The target was a Thoeris ThsB TIR-like domain-containing protein from Gammaproteobacteria bacterium SG8_31: MSENDPFRIFPSHGWVKDDDYLRLFEYLESTTNFFYANVCDPEESPEGETVAQRRTRILEAMKQAEVLVLVSGMYDRHRQWLDFEIQAAKAHDVPIILVEPFGPQDAPAELKEKADQVVGWNSRTIEDAIRMSARHDDTKRFDVIEFDL

The starting design was a 71-residue minibinder: NKIKSIIYSLAEELEKKYKRQPSFFKNFLSKDIYNDPDLLERFISIFETFGEDAKELVKALRKALKKAESQ

Folding the sequences together gives this model.
């Protein structure tokens, strides 16, 4: 994908830089040809921002997002915020990619039911899920389209 | 309960306009929100992004919120 049209993603968060939140960016940035924009950076929340103001930021970001990347490993630590983010994504028809917990544990079945795709911690798998969910892109389909012109 | 019935009816009517979001409306209609002010506030915030289409539903939800907060 072109740097001129980055994927607009919402990485799930509880308004802090959780280790699992940060791990997602390490994986997305481990390749050279995946370009994304983070639509809701928790560091942009000023000190003293209210819960209602944070809800508004999530909702405005979700209107811009092409996909919610739901990092399940932090769900129990940030349940209320991640539940709101899931609800916001569903309200605005934003696809949800669930990333399984890092390590041997499975994501809760109730989260898997809410997701459009479920992936493990693999950079290509996550990036391919974003491409398919956000734009229904298949790089092989793009090559075929150019051939057919 | 009158407010529950009103909210349910308004939400079902709104769902008809937003056919691509059935998962959201199914989730909303299945929740017991009437003793949970936080959950009411969350859904009010979401429905406010629907603009005029959700105006009456938001009004009904705010009435339910006031009742929940007074208990």
């Amino acid at each position: 994908m072109s740097e001129n049209d980055p994927f607009r993603i919402f990485p799930s968060h509880g308004w802090v830089k959780d280790d699992d939140y940060l791990r997602l960016f390490e994986y997305l940035e481990s390749t050279t040809n995946f370009f994304y924009a983070n639509v809701c950076d928790p560091e942009e929340s000023p000190e003293g921002e209210t819960v209602a103001q944070r809800r508004t930021r999530i909702l405005e970001a979700m209107k811009q997002a092409e996909v919610l990347v739901l990092v399940s490993g932090m769900y129990d630590r940030h349940r209320q915020w991640l539940d709101f983010e899931i609800q916001a994504a569903k309200a605005h028809d934003v696809p949800i990619i669930l990333v399984e917990p890092f390590g041997p544990q499975d994501a809760p079945a109730e989260l898997k039911e809410k997701a459009d795709q479920v992936v493990g911690w693999n950079s290509r798998t996550i990036e391919d899920a974003i491409r398919m969910s956000a734009r229904h892109d298949d790089t092989k389909r793009f090559d075929v389209i150019e051939f057919d012109l | 309960n009158k407010i529950k019935s009103i909210i349910y009816s308004l939400a079902e009517e709104l769902e008809k306009k937003y056919k691509r979001q059935p998962s959201f409306f199914k989730n909303f209609l299945s929740k017991d929100i009437y003793n949970d002010p936080d959950l009411l506030e969350r859904f009010i915030s979401i429905f406010e992004t629907f603009g005029e289409d959700a105006k009456e539903l938001v009004k009904a939800l705010r009435k339910a919120l006031k009742k929940a907060e007074s208990q």

The site was mostly helical, combining nonpolar target residues such as L59, F84 and A91 with polar ones such as R55, Q87, K90 and H92. On binder helix 3, E41 formed a salt bridge with target R55, while R42 lay against that same arginine and target F84. Binder F43, I46, T49 and F50 covered target L59, F84, Q87 and A91, and T49 hydrogen-bonded to target H92. Binder F24, on helix 2, rested against target K90 and A91, and the binder's loop residue Q21 hydrogen-bonded to the backbone of A91.

All structures and outcomes here were computed, not measured. Each variant was compared with the best design so far, called the parent sequence. Edits always refer to the binder.

## Variant 1: K2P, N35G, D38E

Swapping in K2P, N35G and D38E gave a much weaker predicted binder, which could not be placed reliably on the target. Binder K2 and N35 had made no lasting contact, and D38 had only grazed target R55, so the contacts did not explain the loss. Proline in a helix and glycine in a loop may have unsettled the binder's backbone.

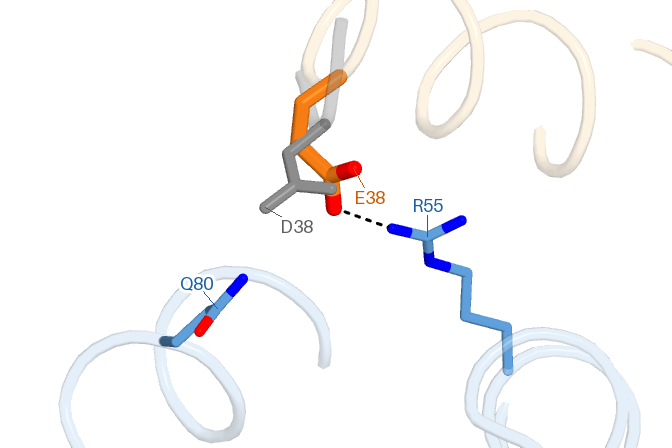
D38E near target R55 and Q80, with the old side chain gray, the new one orange and target residues blue. The close-ups each come from a single predicted structure, whose polar contacts are dashed; only those that persist from model to model count as bonds in the text.

## Variant 2: F24Y, N27T, S45G

The predicted effect of F24Y, N27T and S45G was strongly unfavorable, and the binding position became uncertain. F24Y added a hydroxyl to the ring lying against target K90 and A91. The other edits changed light contacts with target Q87, R55 and L59, and put flexible glycine into helix 3. Either packing or helix stability could have suffered.

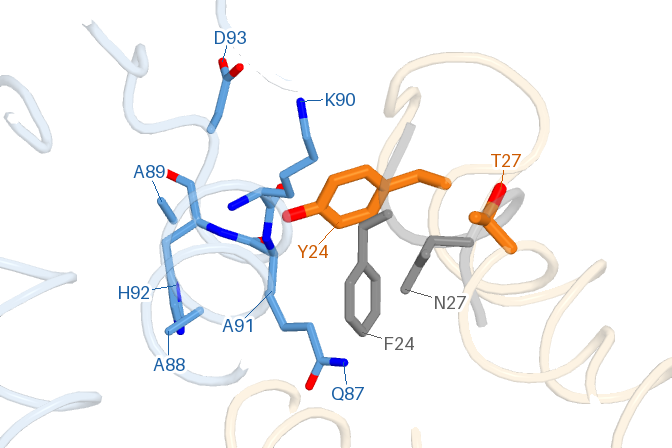
F24Y and N27T near target Q87, K90 and A91, overlaid on the parent's pose.

## Variant 3: R20K, Q21I, N27T

Introducing R20K, Q21I and N27T sharply lowered the predicted affinity and left no dependable pose. Binder R20 and N27 had only brushed target D93 and Q87. Q21I removed the amide bonded to the backbone of target A91, and its branched shape may have fitted the loop poorly.

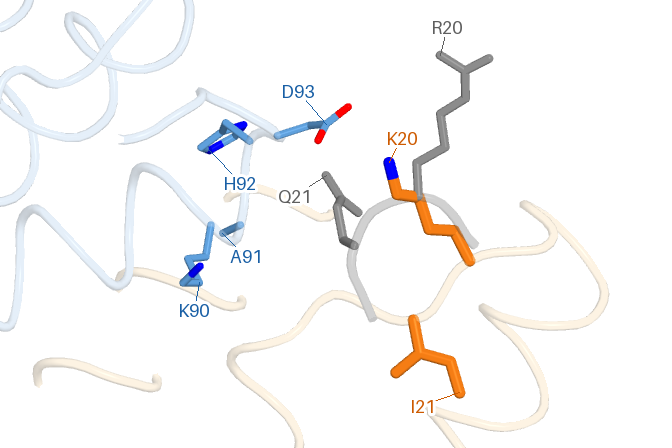
R20K and Q21I near target A91 and D93, overlaid on the parent's pose.

## Variant 4: Q21H, F24Y, F50V

With Q21H, F24Y and F50V, the modelled complex seemed far more loosely bound, with no settled arrangement. All the replaced residues had touched target A91. An alanine offers little surface and relies on its partners to close around it, so reshaping them together probably spoiled the fit.

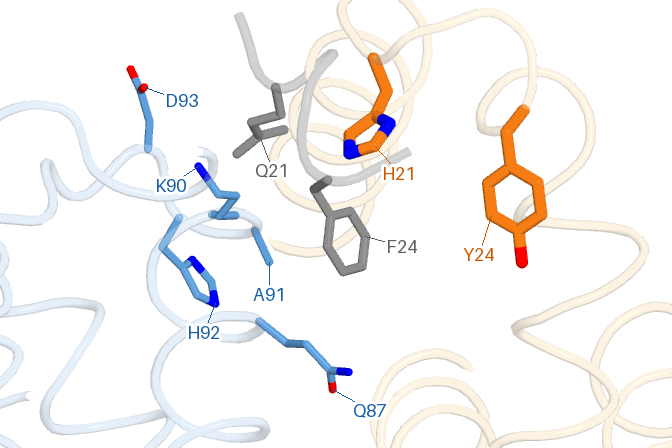
Q21H and F24Y near target K90 and A91, overlaid on the parent's pose.

## Variant 5: Q21H, S23Y

Against the parent sequence, Q21H with S23Y was computed to be strongly negative for binding, and the pose was unreliable. Rigid histidine replaced the flexible glutamine at target A91, and bulky tyrosine replaced a serine that had skimmed target K90. The rings may have crowded this edge of the site.

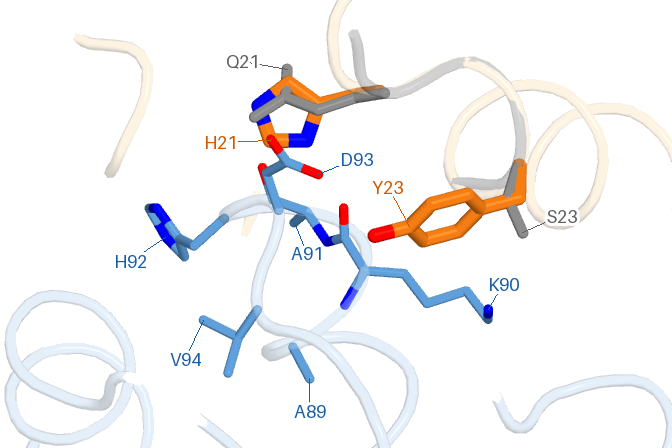
Q21H and S23Y near target K90, A91 and H92, overlaid on the parent's pose.

## Variant 6: S23Q, F24Q, I46W

When S23Q, F24Q and I46W were introduced, the predicted complex was much weaker and its geometry unresolved. S23Q lengthened a side chain near target K90, and F24Q removed the ring covering K90 and A91. Binder I46 had nestled against target L59, F84 and Q87, where tryptophan was plausibly too large.

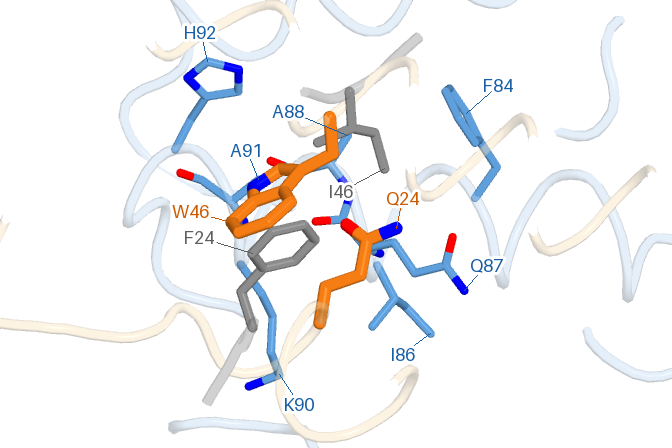
I46W and F24Q near target F84, Q87, K90 and A91, overlaid on the parent's pose.

## Variant 7: E41R, R42D, S45A

Swapping in E41R, R42D and S45A gave a much stronger predicted binder. Binder R42 had held a positive charge beside target R55, whereas D42 formed a salt bridge with it and still touched target F84. Position 41 gave up its own bridge, but the new arginine hardly reached R55. Binder A45, a good helix former, settled against R55 where serine had made only faint contact.

In effect, the acid and base traded places, probably relieving repulsion, although no edit was tested alone. This variant became the parent sequence.

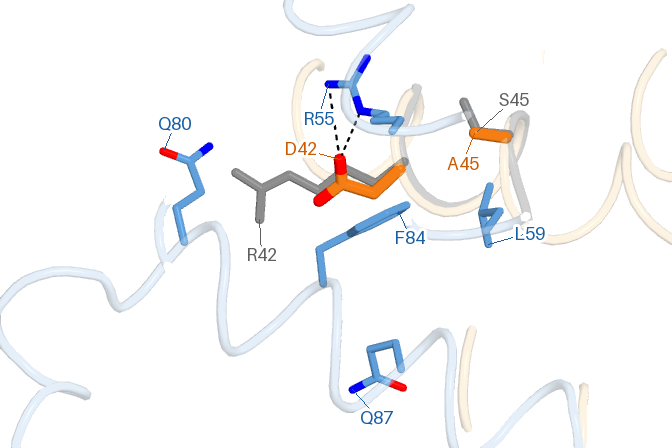
R42D and S45A near target R55, L59 and F84.

## Variant 8: F25V, D42Y, I46V

For F25V, D42Y and I46V, the predicted effect was very unfavorable, and no trustworthy pose emerged. D42Y removed the salt bridge to target R55. The valines shortened side chains that had met target F84 and Q87 (position 46) and grazed A91 (position 25). Lost polar pairing and looser packing could both have contributed.

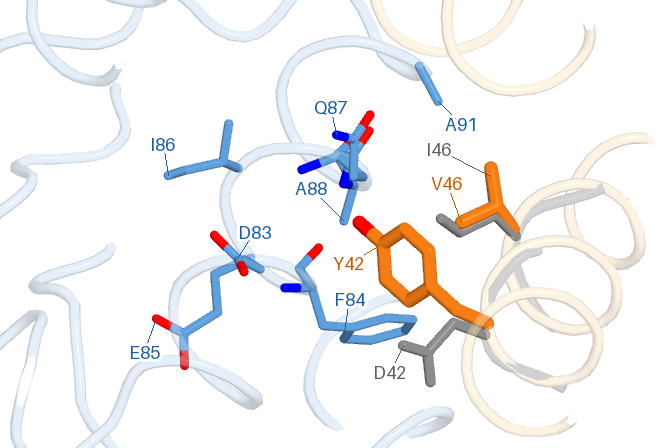
D42Y and I46V near target F84 and Q87, overlaid on the parent's pose.

## Variant 9: R20D, F28D, D42L

Introducing R20D, F28D and D42L greatly lowered the predicted affinity, leaving the binder's placement in doubt. In this parent, binder R20 had hydrogen-bonded to the backbone of target A91, and F28 had leaned on target K90 and A91. Aspartate could supply neither arginine's hydrogen-bond donors nor phenylalanine's nonpolar surface, and leucine offered target R55 no polar partner.

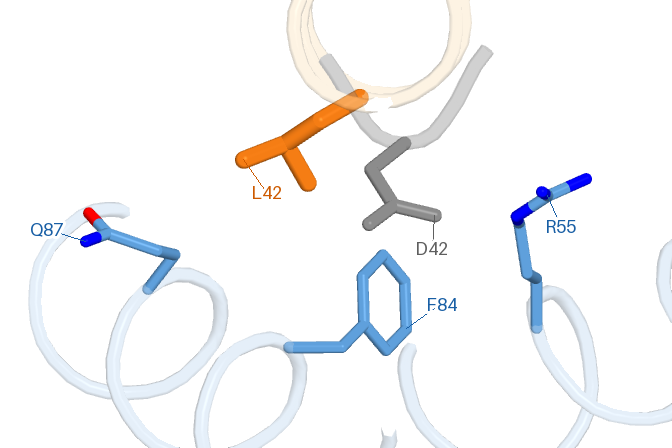
D42L near target R55, F84 and Q87, overlaid on the parent's pose.

## Variant 10: F24Q, F28Y, D42E

With F24Q, F28Y and D42E, the modelled complex seemed much more loosely bound and lacked a clear pose. Both phenylalanines touching target K90 became more polar. D42E kept the charge facing target R55 but lengthened its reach. Preserving that charge was not enough here, though the aromatic edits could have caused the loss themselves.

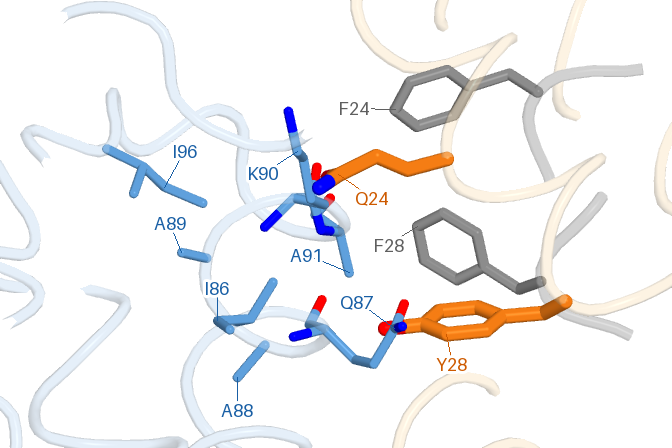
F28Y and F24Q near target Q87, K90 and A91, overlaid on the parent's pose.

## Variant 11: I3L, K31M, D38E

The computed outcome of I3L, K31M and D38E was positive for binding. Binder E38 formed a salt bridge with target R55, which the shorter aspartate had only skimmed. Binder M31 lightly touched target Q87, and L3 stayed out of contact. Around target A91, binder Q21 and F24 regained contacts as R20 and F28 lost theirs.

The new bridge was a plausible source of the gain. D38E had also appeared in variant 1, so its value may have depended on the accompanying edits or the changed parent. This variant became the parent sequence.

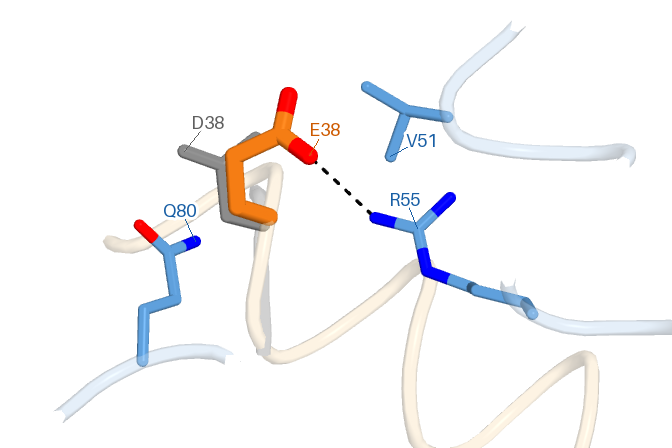
D38E near target V51, R55 and Q80.

## Variant 12: N27D, S70A

When N27D and S70A were introduced, the predicted complex was tighter. Binder D27 kept the asparagine's hydrogen bond to target Q87, sat more closely against it, and added salt bridges to target K90 and K114. Binder S23 also gained a hydrogen bond and packing with K90.

Position 70 remained out of contact, so the likelier explanation was that aspartate added a complementary charge without changing size. Both edits entered the parent sequence.

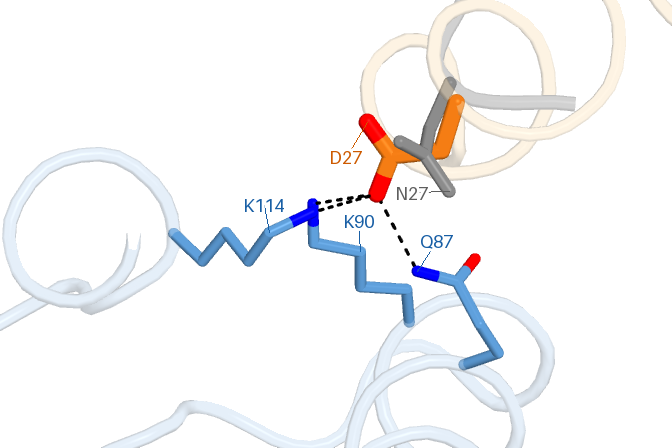
N27D near target Q87, K90 and K114.

## Variant 13: Q21L, S23K, D42N

Swapping in Q21L, S23K and D42N left predicted binding about the same, and the parent sequence was kept. Binder L21 lost the backbone hydrogen bond but lay against target A91 and D93. K23 exchanged target K90 for a salt bridge with target D116. N42 held target R55 through a hydrogen bond and still touched F84, while binder D27 lost some packing with target Q87.

Gains and losses may have cancelled. Neither the hydrogen bond at 21 nor the charge at 42 was indispensable in this combination.

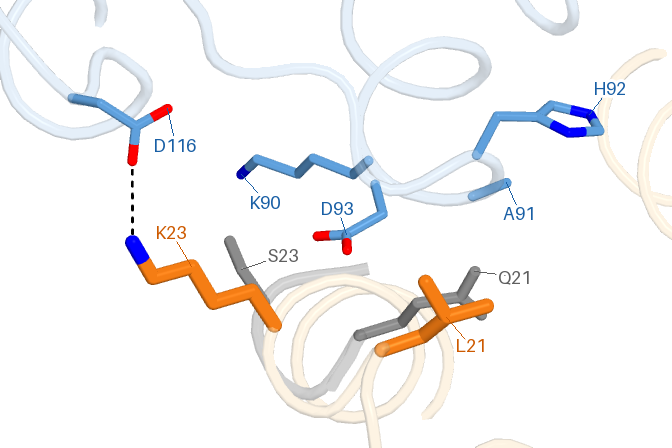
Q21L and S23K near target K90, A91, D93 and D116.

## Variant 14: R20E, E38R, F43Q

The predicted effect of R20E, E38R and F43Q was heavily unfavorable, with no credible pose. Binder R20 had by then paired with target D93, and E38 with target R55, so both reversals risked turning attraction into repulsion. F43Q also removed the ring resting against target Q87.

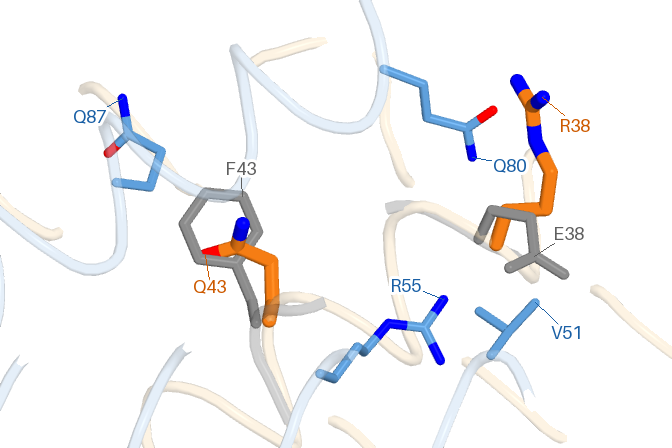
E38R and F43Q near target R55, Q80 and Q87, overlaid on the parent's pose.

## Variant 15: Q21E, E38L, F50I

Introducing Q21E, E38L and F50I lowered the predicted affinity steeply. Binder E21 lost its hold on target A91 and brought a negative charge near target D93. L38 could not bridge to target R55 and only brushed it and Q80, while I50 no longer reached A91. Binder S23 also let go of target K90, and D27 lost packing with Q87. The cost appeared to be spread across the interface.

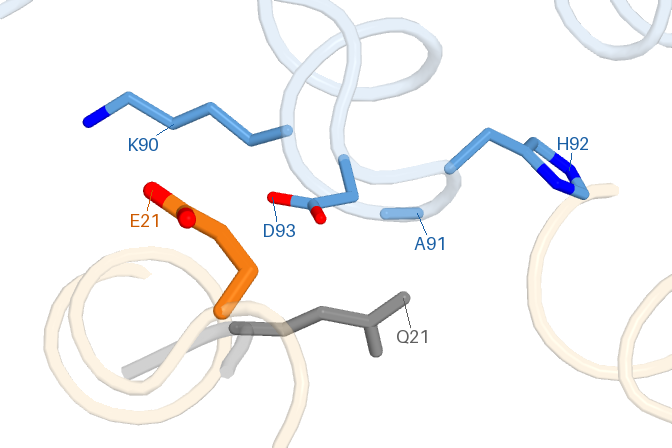
Q21E near target A91 and D93.

## Variant 16: Q21K, S23L, F24I

With Q21K, S23L and F24I, the modelled complex seemed far more loosely bound. Binder K21 made no lasting contact, and L23 touched target K90 without serine's hydrogen bond. I24 still met target K90 and A91 and added Q87, but binder D27 lost its contacts with Q87 and K114. The added nonpolar contact apparently could not make up for the disrupted polar network.

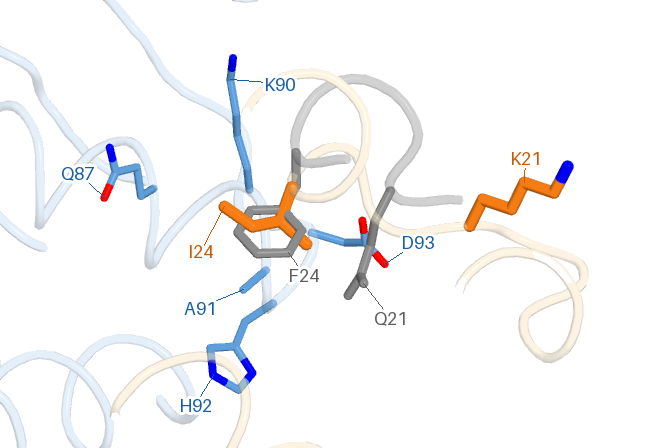
F24I and Q21K near target Q87, K90 and A91.

## The resulting design

The best design was variant 12, carrying I3L, N27D, K31M, D38E, E41R, R42D, S45A and S70A. It was predicted to bind far better than the starting design, with a confidently modelled interface.

Final sequence: NKLKSIIYSLAEELEKKYKRQPSFFKDFLSMDIYNDPELLRDFIAIFETFGEDAKELVKALRKALKKAEAQ

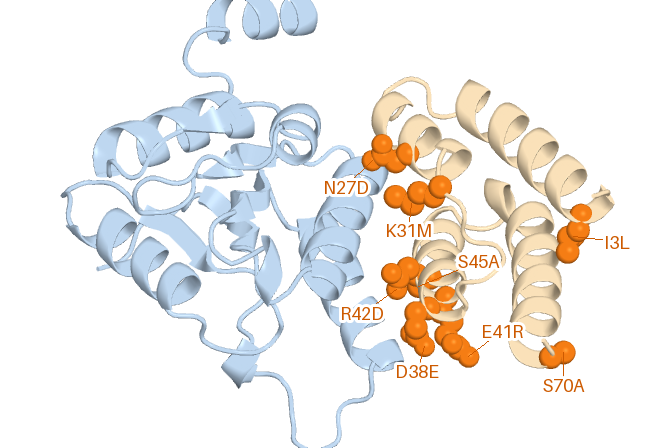
The whole final complex, with the target pale blue, the binder pale orange and side chains that differ from the start as orange spheres.

## What this target wants

Because edits came in groups, preferences at single positions remain inferences. The predictions favored polar partners for the target's basic residues. Target R55 was best served by glutamate at binder position 38, a compact aspartate at 42 (asparagine was tolerated in one combination) and alanine at 45. Aspartate at binder position 27 suited target Q87, K90 and K114, supported by serine at 23. At the acidic edge, binder R20 paired with target D93, while Q21 held the backbone of A91, a position where leucine was also tolerated.

Between these polar contacts, the predictions favored keeping binder F24, F43, I46 and F50 over target F84, Q87, K90 and A91, with T49 against target L59, K63 and H92. Every variant that altered one of those phenylalanines or I46 fared much worse. The predictions argued against resizing this nonpolar core or making it polar, placing positive charge at binder positions 38 or 42, and placing negative charge at 20 or 21 beside target D93.